Fitting a nanobody to an antibiotic biosynthesis monooxygenase

The site on this antibiotic biosynthesis monooxygenase from Gammaproteobacteria mixes acidic and amide side chains on helices with nonpolar groups and a neighboring strand. A binder has to cover the greasy parts while finding partners for any polar groups it takes away from water. All structures and binding outcomes here come from a model, and none has been measured.

The target sequence: MRKRVIIKSRVKEGVLDRFLPFLEKNLPNVRGFSGCLKVAVLFDSDSRNLIFDEAWLSIKRHRNYLDSIENNGVMDELVSYLESPPKVEYYDHLEL

The starting nanobody, which is the first lead: QVQLVETGGGLVQPGGSLKLSCAASGSISSIIGMGWYRQAPGKQRELVATMFRRGNIISEDSVKGRFTISRDNAKNTVYLQMNSLKPEDTAVYYCNALSREYGFKEYWGQGTQVTVSS

Here is the predicted structure of the unmutated complex.
């Protein structure tokens, strides 16, 4: 069953001008990763709350992506822009 | 499954120092970050500092310059050196591990009391 992946964090104050280029560079890599179906990035400028709203073929496929970015240093660069550790939630899509 | 064992809490005078330790065991290969949260009476639990596997640190602004997070990878242990302690630092300090298992599962220690009073 396809999975919806919600990743929540908060962006550090004053880094958005560096964070956006980082996202633009790396979003094609996640969107092209095996099993990735969709990635959207949502941001609230008042709270600096950040959401990655993603869809994947399975949790295993998303975990493979997380392994890849842990191994290649992209995870480390991502967290350098964040003031809270990312929280990952998995949901099933209800067909209503 | 990850187990976390904290040590090093106690009573200290304002301006004093303490060093907390947290040793991880079990399924530790999936851990991507370890660190500390604290909960003062009547308050919500808050981040103090987390160190990620490659050394990046997220820490609360109020403790920057006073608290230093470090680790010993051979012992799977994270440390929190707390200097220049203030009464406002009084809290239960919890070790936290963030694991890639099951979509970033969090593991918690049982907590250690830090009390700063004259």
């Amino acid at each position: 069953m396809r999975k919806r992946v919600i990743i929540k964090s908060r962006v550090k104050e004053g880094v958005l001008d560096r964070f956006l280029p980082f996202l633009e560079k790396n979003l094609p890599n996640v969107r092209g990763f095996s099993g990735c179906l969709k990635v959207a990035v949502l941001f609230d400028s008042d709270s600096r709350n950040l959401i990655f709203d993603e869809a994947w073929l399975s949790i295993k496929r998303h975990r493979n992506y997380l392994d890849s970015i842990e191994n290649n240093g992209v995870m480390d660069e991502l967290v350098s822009y964040l003031e809270s550790p990312p929280k990952v939630e998995y949901y099933d899509h209800l067909e209503l | 499954q990850v187990q976390l064992v904290e040590t090093g809490g106690g009573l200290v005078q304002p301006g004093g120092s303490l060093k907390l330790s947290c040793a991880a065991s079990g399924s530790i290969s999936s851990i991507i970050g370890m660190g500390w949260y604290r909960q003062a009476p009547g308050k919500q639990r808050e981040l103090v500092a987390t160190m990620f596997r490659r050394g990046n640190i997220i820490s609360e602004d109020s403790v920057k310059g006073r608290f230093t997070i470090s680790r010993d990878n051979a012992k799977n242990t994270v440390y929190l050196q707390m200097n220049s302690l203030k009464p406002e630092d009084t809290a239960v300090y919890y070790c936290n591990a963030l694991s890639r298992e099951y979509g970033f599962k969090e593991y918690w220690g049982q907590g250690t009391q830090v009390t700063v009073s004259s």

Numbering runs sequentially along each chain, without an antibody scheme. Mutated residues always belong to the nanobody, and the residues they touch belong to the target.

Trial 1 changes isoleucine 58 to valine, glycine 103 to aspartate and phenylalanine 104 to aspartate. Ile58, in CDR2, rests on Leu82, Glu83 and Ser84. In CDR3, Gly103 grazes Val88 and Tyr90, while Phe104 covers Leu66, Met75, Pro86 and Val88. Predicted binding is weaker, and the model finds no reliable pose. Putting acids against a nonpolar patch is a plausible cause.

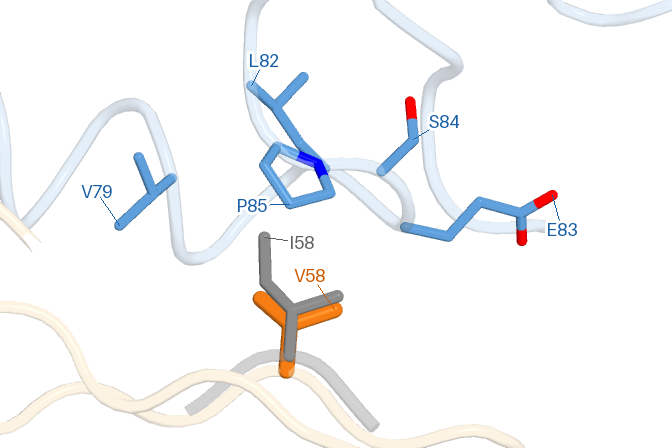
Isoleucine 58 to valine, overlaid on the earlier pose near target Leu82, Glu83 and Ser84, with the old side chain gray, the new one orange and target residues blue. Only one of the repeated predictions is pictured each time, with dashes for its possible hydrogen bonds; the description keeps to bonds found in a majority of the models.

Trial 2 takes isoleucine 32 to valine, glycine 103 to phenylalanine, phenylalanine 104 to glutamine and glutamate 106 to phenylalanine. Ile32, in CDR1, brushes Glu70, positions 103 and 104 face the patch around Val88, and Glu106 forms a salt bridge with Lys87. The calculation disfavors this set and cannot place it with confidence. A ring at 103 may be no substitute for one at 104.

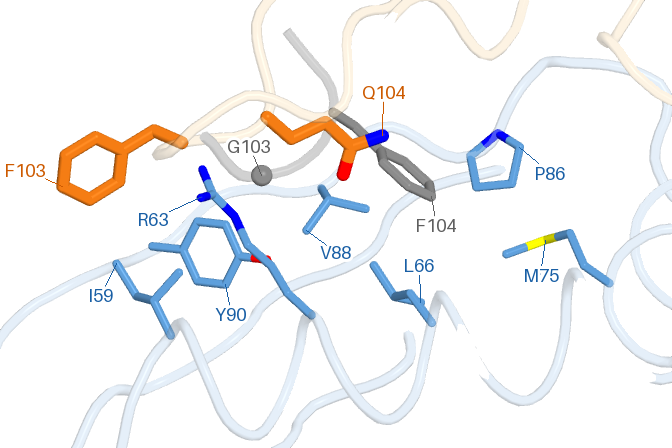
Phenylalanine 104 to glutamine and glycine 103 to phenylalanine, near target Leu66, Met75, Val88 and Tyr90.

Trial 3 combines isoleucine 58 to leucine, glycine 103 to threonine and phenylalanine 104 to tyrosine, replacing residues that contact the Leu82 stretch, the strand and the nonpolar patch, respectively. The modelled interaction gets much stronger, and this becomes the current lead. The pose shifts, putting Leu58 on Ser80. Thr103 packs against Val88 and hydrogen-bonds to its backbone, while Tyr104 keeps most of the patch covered and hydrogen-bonds to Glu70. Pairing nonpolar contact with hydrogen bonds probably helps, although no single mutation can be credited.

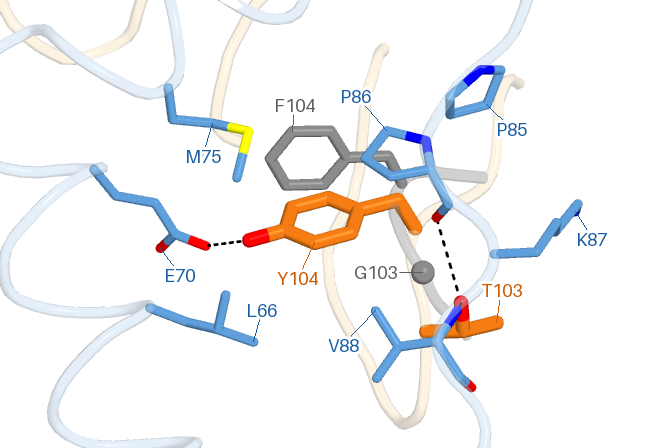
Phenylalanine 104 to tyrosine and glycine 103 to threonine, with the two designs superimposed near target Glu70, Met75, Pro86 and Val88.

Trial 4 changes asparagine 56 to aspartate, arginine 100 to serine, tyrosine 104 to phenylalanine and glutamate 106 to tyrosine. Asn56 hydrogen-bonds to Asp76, Arg100 forms salt bridges with Asp67 and Glu70, Tyr104 bonds to Glu70, and Glu106 now lies on Pro85. By the model, the variant is far less likely to bind. No dependable pose emerges, perhaps because the acidic surface loses partners and is offered another acid.

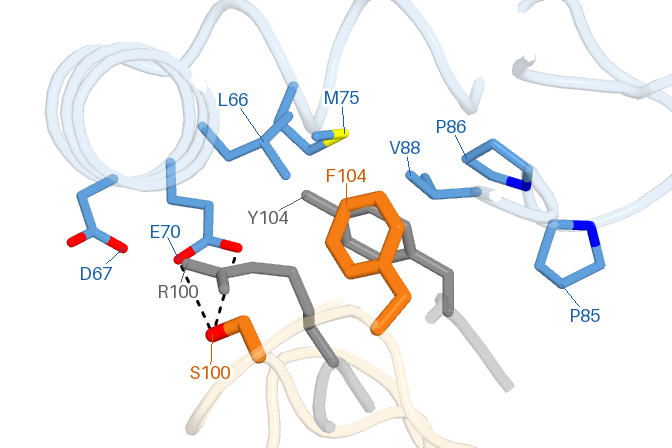
Tyrosine 104 to phenylalanine and arginine 100 to serine, near target Leu66, Asp67 and Glu70.

In trial 5, the mutations are isoleucine 32 to tryptophan, glutamate 101 to tyrosine and tyrosine 102 to tryptophan. Ile32 leans on Glu70, the backbone of Glu101 bonds to Arg63, and Tyr102 meets Tyr90. Predicted binding is much weaker, with no settled pose. The larger rings may crowd the interface.

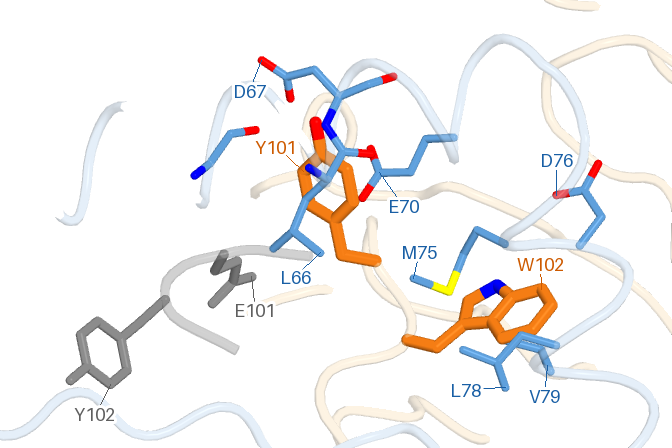
Tyrosine 102 to tryptophan and glutamate 101 to tyrosine, overlaid on the earlier pose with target Arg63, Leu66 and Asp67.

Trial 6 rewrites a stretch of CDR3: threonine 103 to glycine, tyrosine 104 to phenylalanine, lysine 105 to proline and glutamate 106 to glycine. Thr103 and Tyr104 bond to Val88 and Glu70, Lys105 has no steady partner, and Glu106 touches Pro85. The change is computed to be very unfavorable, and the placement becomes uncertain. Besides removing the tyrosine hydroxyl, it may reshape the loop, since glycine loosens a backbone and proline restricts it.

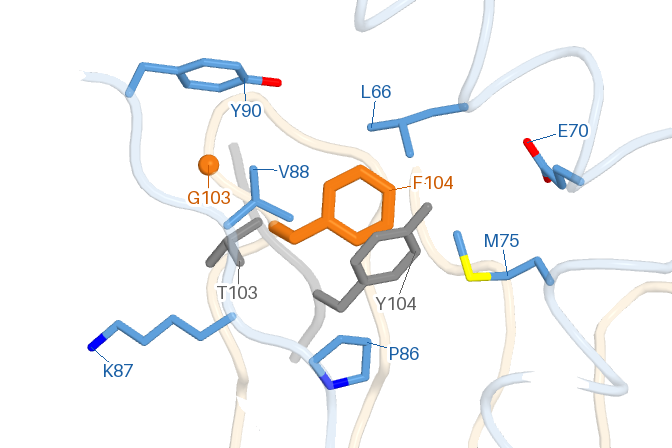
Tyrosine 104 to phenylalanine and threonine 103 to glycine, near target Glu70, Pro86 and Val88.

Trial 7 makes one mutation, arginine 54 to serine. This CDR2 arginine lies across Asn71, Asn72 and Gly73, bonds to the backbone of Asn71 and forms a salt bridge with Asp76. The calculation strongly favors the variant, which becomes the current lead. Ser54 hydrogen-bonds to Asp76. A short polar group may satisfy this acid without the cost of immobilizing a long, flexible side chain, so a salt bridge need not be the best way to meet a charge.

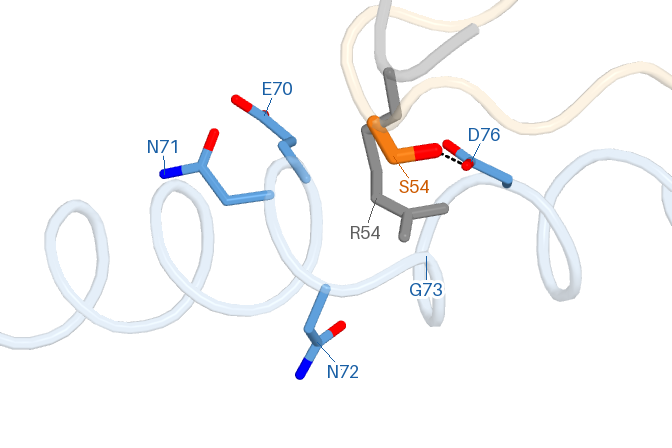
Arginine 54 to serine, near target Asn71, Asn72, Gly73 and Asp76.

Trial 8 brings together isoleucine 32 to lysine, phenylalanine 52 to tyrosine, arginine 100 to tryptophan and tyrosine 104 to phenylalanine. Ile32, Arg100 and Tyr104 all meet Glu70, and Phe52 sits on Asp76 and Val79. The modelled interaction gets far weaker, and no convincing pose is found. Losing the salt bridges and the hydroxyl around Glu70 could be responsible.

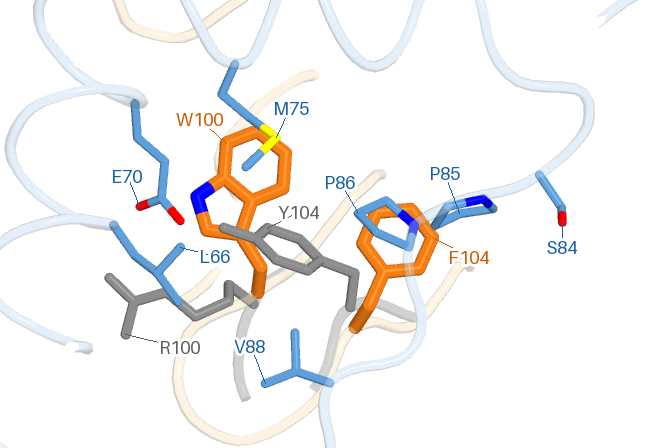
Tyrosine 104 to phenylalanine and arginine 100 to tryptophan, overlaid on the earlier pose near target Leu66, Glu70 and Met75.

Trial 9 changes isoleucine 32 to phenylalanine, serine 54 to arginine and tyrosine 102 to leucine. Their side chains contact Glu70, Asp76 and Tyr90, respectively. Predicted binding is much weaker. Phe32 only skims Met75, and Leu102 keeps a backbone bond to Arg63 but leaves Tyr90. Arg54 restores the salt bridge with Asp76, yet trial 7 suggests that its return is part of the cost.

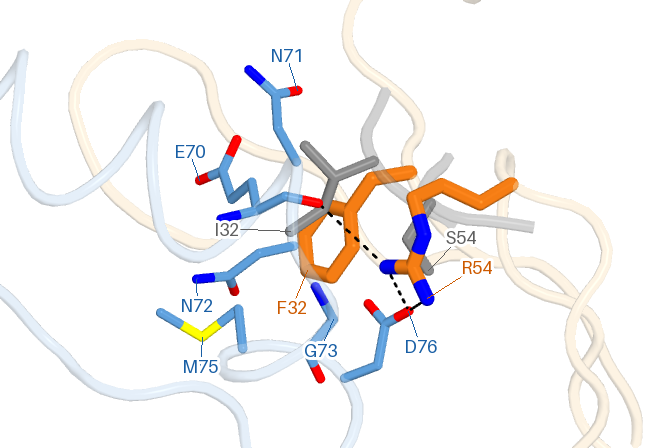
Serine 54 to arginine and isoleucine 32 to phenylalanine, near target Glu70, Asn71, Met75 and Asp76.

Trial 10 takes phenylalanine 52 to tyrosine, serine 99 to alanine, tyrosine 102 to serine and glutamate 106 to alanine. Phe52 covers Asp76 and Val79, Ser99 has no steady contact, Tyr102 touches Tyr90 and Arg63, and Glu106 lies on Pro85. This variant is more likely to bind, by the model, and is carried forward as the current lead. Tyr52 and Ala106 keep their predecessors' partners, Ala99 stays clear, and Ser102 only brushes the strand. Elsewhere, the nanobody's Thr103 gains a bond to the backbone of target Pro86, and its Ser54 settles against target Asn71. Smaller side chains may let CDR3 seat better, but the contributions cannot be separated.

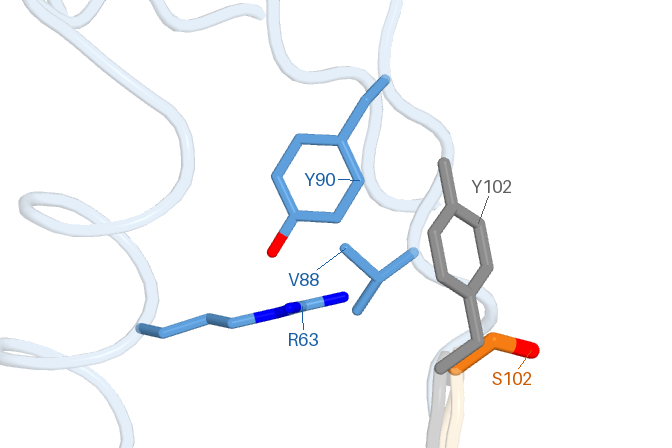
Tyrosine 102 to serine, near target Arg63, Val88 and Tyr90.

In trial 11, the mutations are isoleucine 32 to phenylalanine, tyrosine 52 to phenylalanine and alanine 106 to proline. Ile32 touches Glu70, Tyr52 touches Asp76 and Val79, and Ala106 touches Pro85. The calculation strongly disfavors the set. All those contacts survive, and Phe32 also reaches Met75 and Asp76, while the nanobody's Ser54 leaves Asn71 and its Tyr104 leaves Leu66. These modest changes do not readily explain so large a drop.

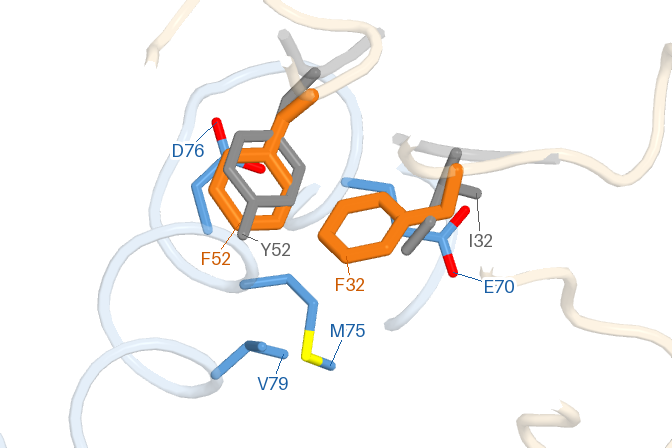
Isoleucine 32 to phenylalanine and tyrosine 52 to phenylalanine, near target Glu70, Met75, Asp76 and Val79.

Trial 12 changes only tyrosine 52 to leucine, at the contact with Asp76 and Val79. The modelled interaction gets much weaker. Leu52 keeps Asp76 but loses Val79, and the pose shifts, breaking the links from the nanobody's Arg53 to Glu70 and from its Ser54 to Asp76. The broad ring seems to position CDR2 so that its polar neighbors reach their partners.

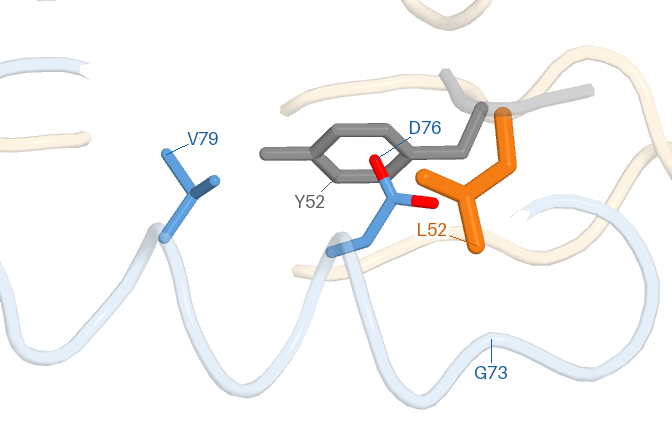
Tyrosine 52 to leucine, near target Gly73, Asp76 and Val79.

Trial 13 combines tyrosine 52 to lysine, serine 54 to arginine, arginine 100 to asparagine and tyrosine 104 to valine. The first two positions contact Asp76 and the others Glu70, with Tyr104 also spanning the nonpolar patch. The result is computed to be highly unfavorable, without a trustworthy pose. Added positive charge in CDR2 apparently cannot make up for the lost rings and salt bridges.

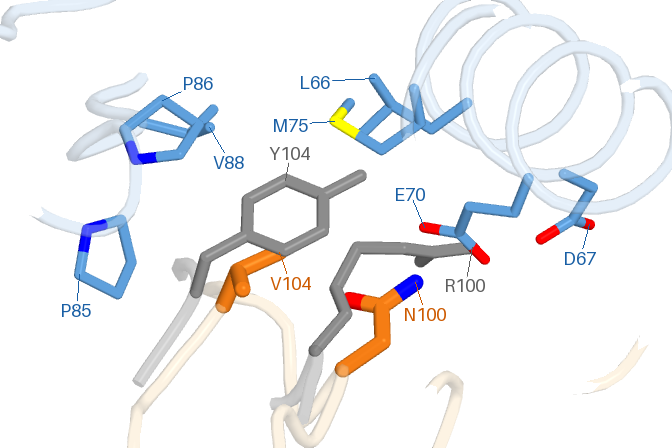
Tyrosine 104 to valine and arginine 100 to asparagine, overlaid on the earlier pose near target Asp67, Glu70, Met75 and Val88.

Trial 14 changes arginine 53 to serine, serine 102 to threonine, tyrosine 104 to phenylalanine and alanine 106 to proline. Arg53 forms a salt bridge with Glu70, Tyr104 bonds to the same acid, Ser102 brushes the strand, and Ala106 rests on Pro85. Predicted binding is far weaker, and the model cannot settle on a placement. Again, depriving Glu70 of partners is a possible reason.

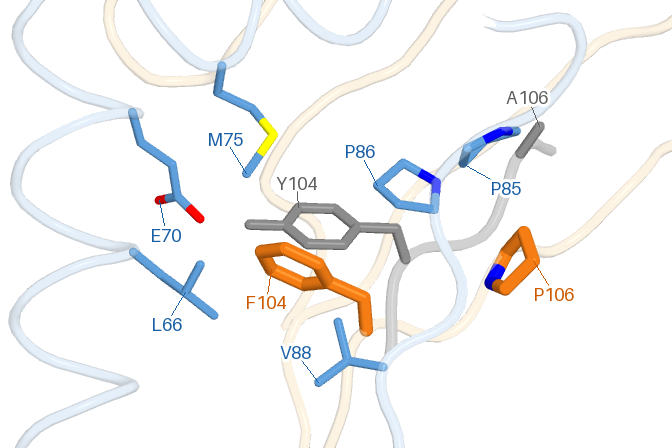
Tyrosine 104 to phenylalanine and alanine 106 to proline, near target Glu70, Pro85 and Pro86.

Trial 15 takes tyrosine 52 to arginine, lysine 105 to isoleucine and alanine 106 to serine. Tyr52 lies over Asp76 and Val79, Lys105 grazes Pro85, and Ala106 packs against it. By the model, binding becomes much less likely. The Pro85 contacts persist, and Arg52 forms a salt bridge with Asp76 but leaves Val79. The nanobody's Ser54 and Asn56 lose their bonds to Asp76, suggesting that arginine displaces better-suited partners.

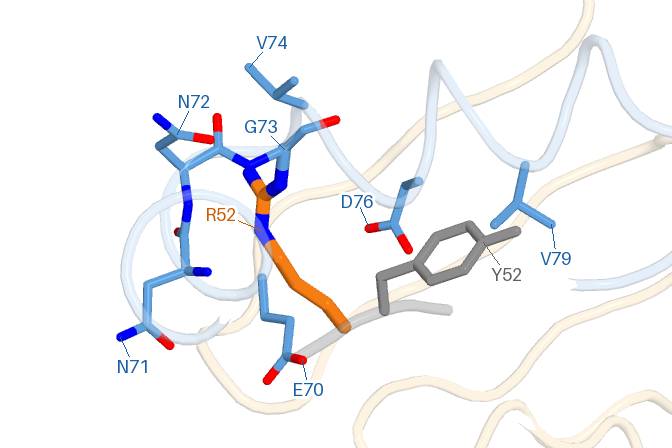
Tyrosine 52 to arginine, near target Gly73, Asp76 and Val79.

Trial 16 changes serine 54 to glycine, removing a side chain that touches Asn71 and bonds to Asp76. The mutation is strongly disfavored by the calculation. Gly54 makes only glancing contacts, and the nanobody's Asn56 also loses its bond to Asp76. Small size alone seems insufficient, and the serine hydroxyl probably helps organize this corner.

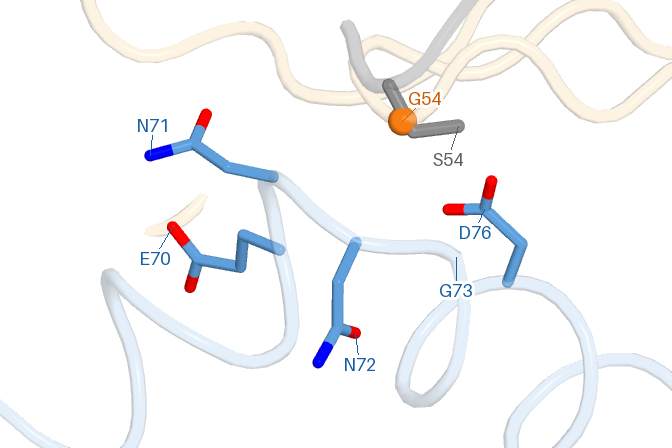
Serine 54 to glycine, near target Glu70, Asn71, Gly73 and Asp76.

Trial 17 joins isoleucine 32 to leucine, tyrosine 52 to histidine and arginine 100 to histidine. Ile32 contacts Glu70, Tyr52 covers Asp76 and Val79, and Arg100 pairs with Asp67 and Glu70. The modelled interaction gets far weaker, leaving no reliable pose. Histidine, smaller and mostly neutral, may replace neither tyrosine's surface nor arginine's charge.

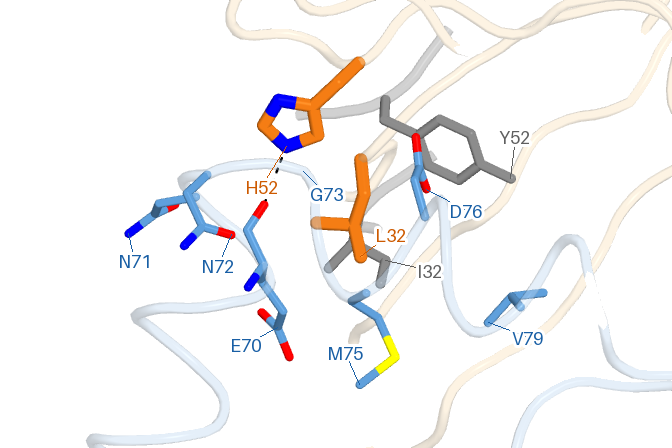
Tyrosine 52 to histidine and isoleucine 32 to leucine, near target Glu70, Asp76 and Val79.

Trial 18 changes serine 54 to tyrosine, again at the contact with Asn71 and Asp76. Predicted binding is much weaker. Tyr54 touches Asn71 but makes no bond to Asp76, and the nanobody's Arg53 loses its salt bridge with Glu70. A hydroxyl on a long ring probably cannot reach the spot that serine's occupies.

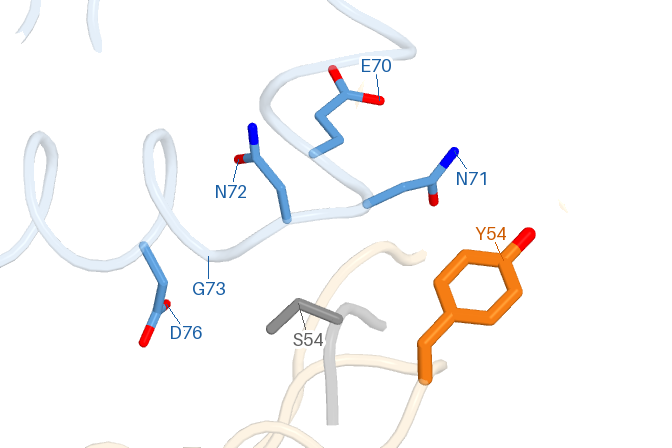
Serine 54 to tyrosine, near target Glu70, Asn71 and Asp76.

The best design overall comes from trial 10 and includes the mutations of trials 3 and 7. It has a confidently modelled interface and much stronger predicted binding than the start.

Its sequence: QVQLVETGGGLVQPGGSLKLSCAASGSISSIIGMGWYRQAPGKQRELVATMYRSGNILSEDSVKGRFTISRDNAKNTVYLQMNSLKPEDTAVYYCNALARESTYKAYWGQGTQVTVSS

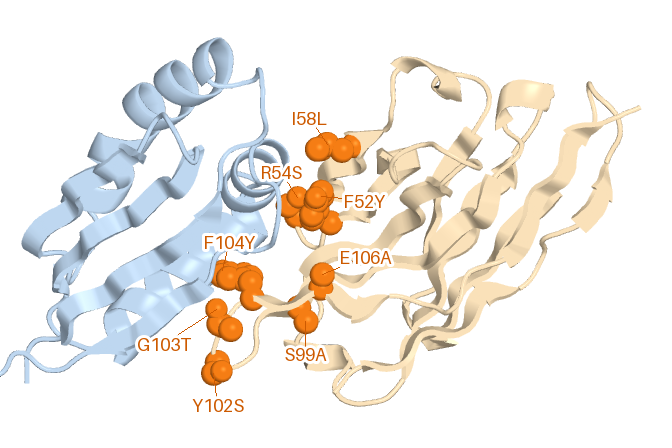
The final complex, with the target pale blue, the nanobody pale orange and side chains that differ from the start as orange spheres.

In CDR2, the predictions favor a short hydrogen-bonding side chain at 54, where serine beats arginine, glycine and tyrosine, and a broad ring at 52, where tyrosine beats leucine. These positions have the most direct evidence. Together with the nanobody's Asn56, they cover the target's Asp76 and Val79.

In CDR3, the favored design uses Tyr104 to cover the target's nonpolar patch around Leu66, Met75, Pro86 and Val88 while bonding to target Glu70. The nanobody's Thr103 engages the target backbone, and its Leu98 and Ala106 rest on target Pro85. Its Arg53 and Arg100 supply positive charge to target Glu70, with Arg100 also reaching target Asp67. Support for these choices comes only from contacts and combined mutations.

The predictions argue against arginine at nanobody positions 52 and 54, despite the salt bridge it offers. More tentatively, they discourage replacing the nanobody's Ile32 or Arg100, or removing the ring or hydroxyl at 104. Overall, they favor rings over the target's nonpolar surface and polar groups of the right reach for its acids.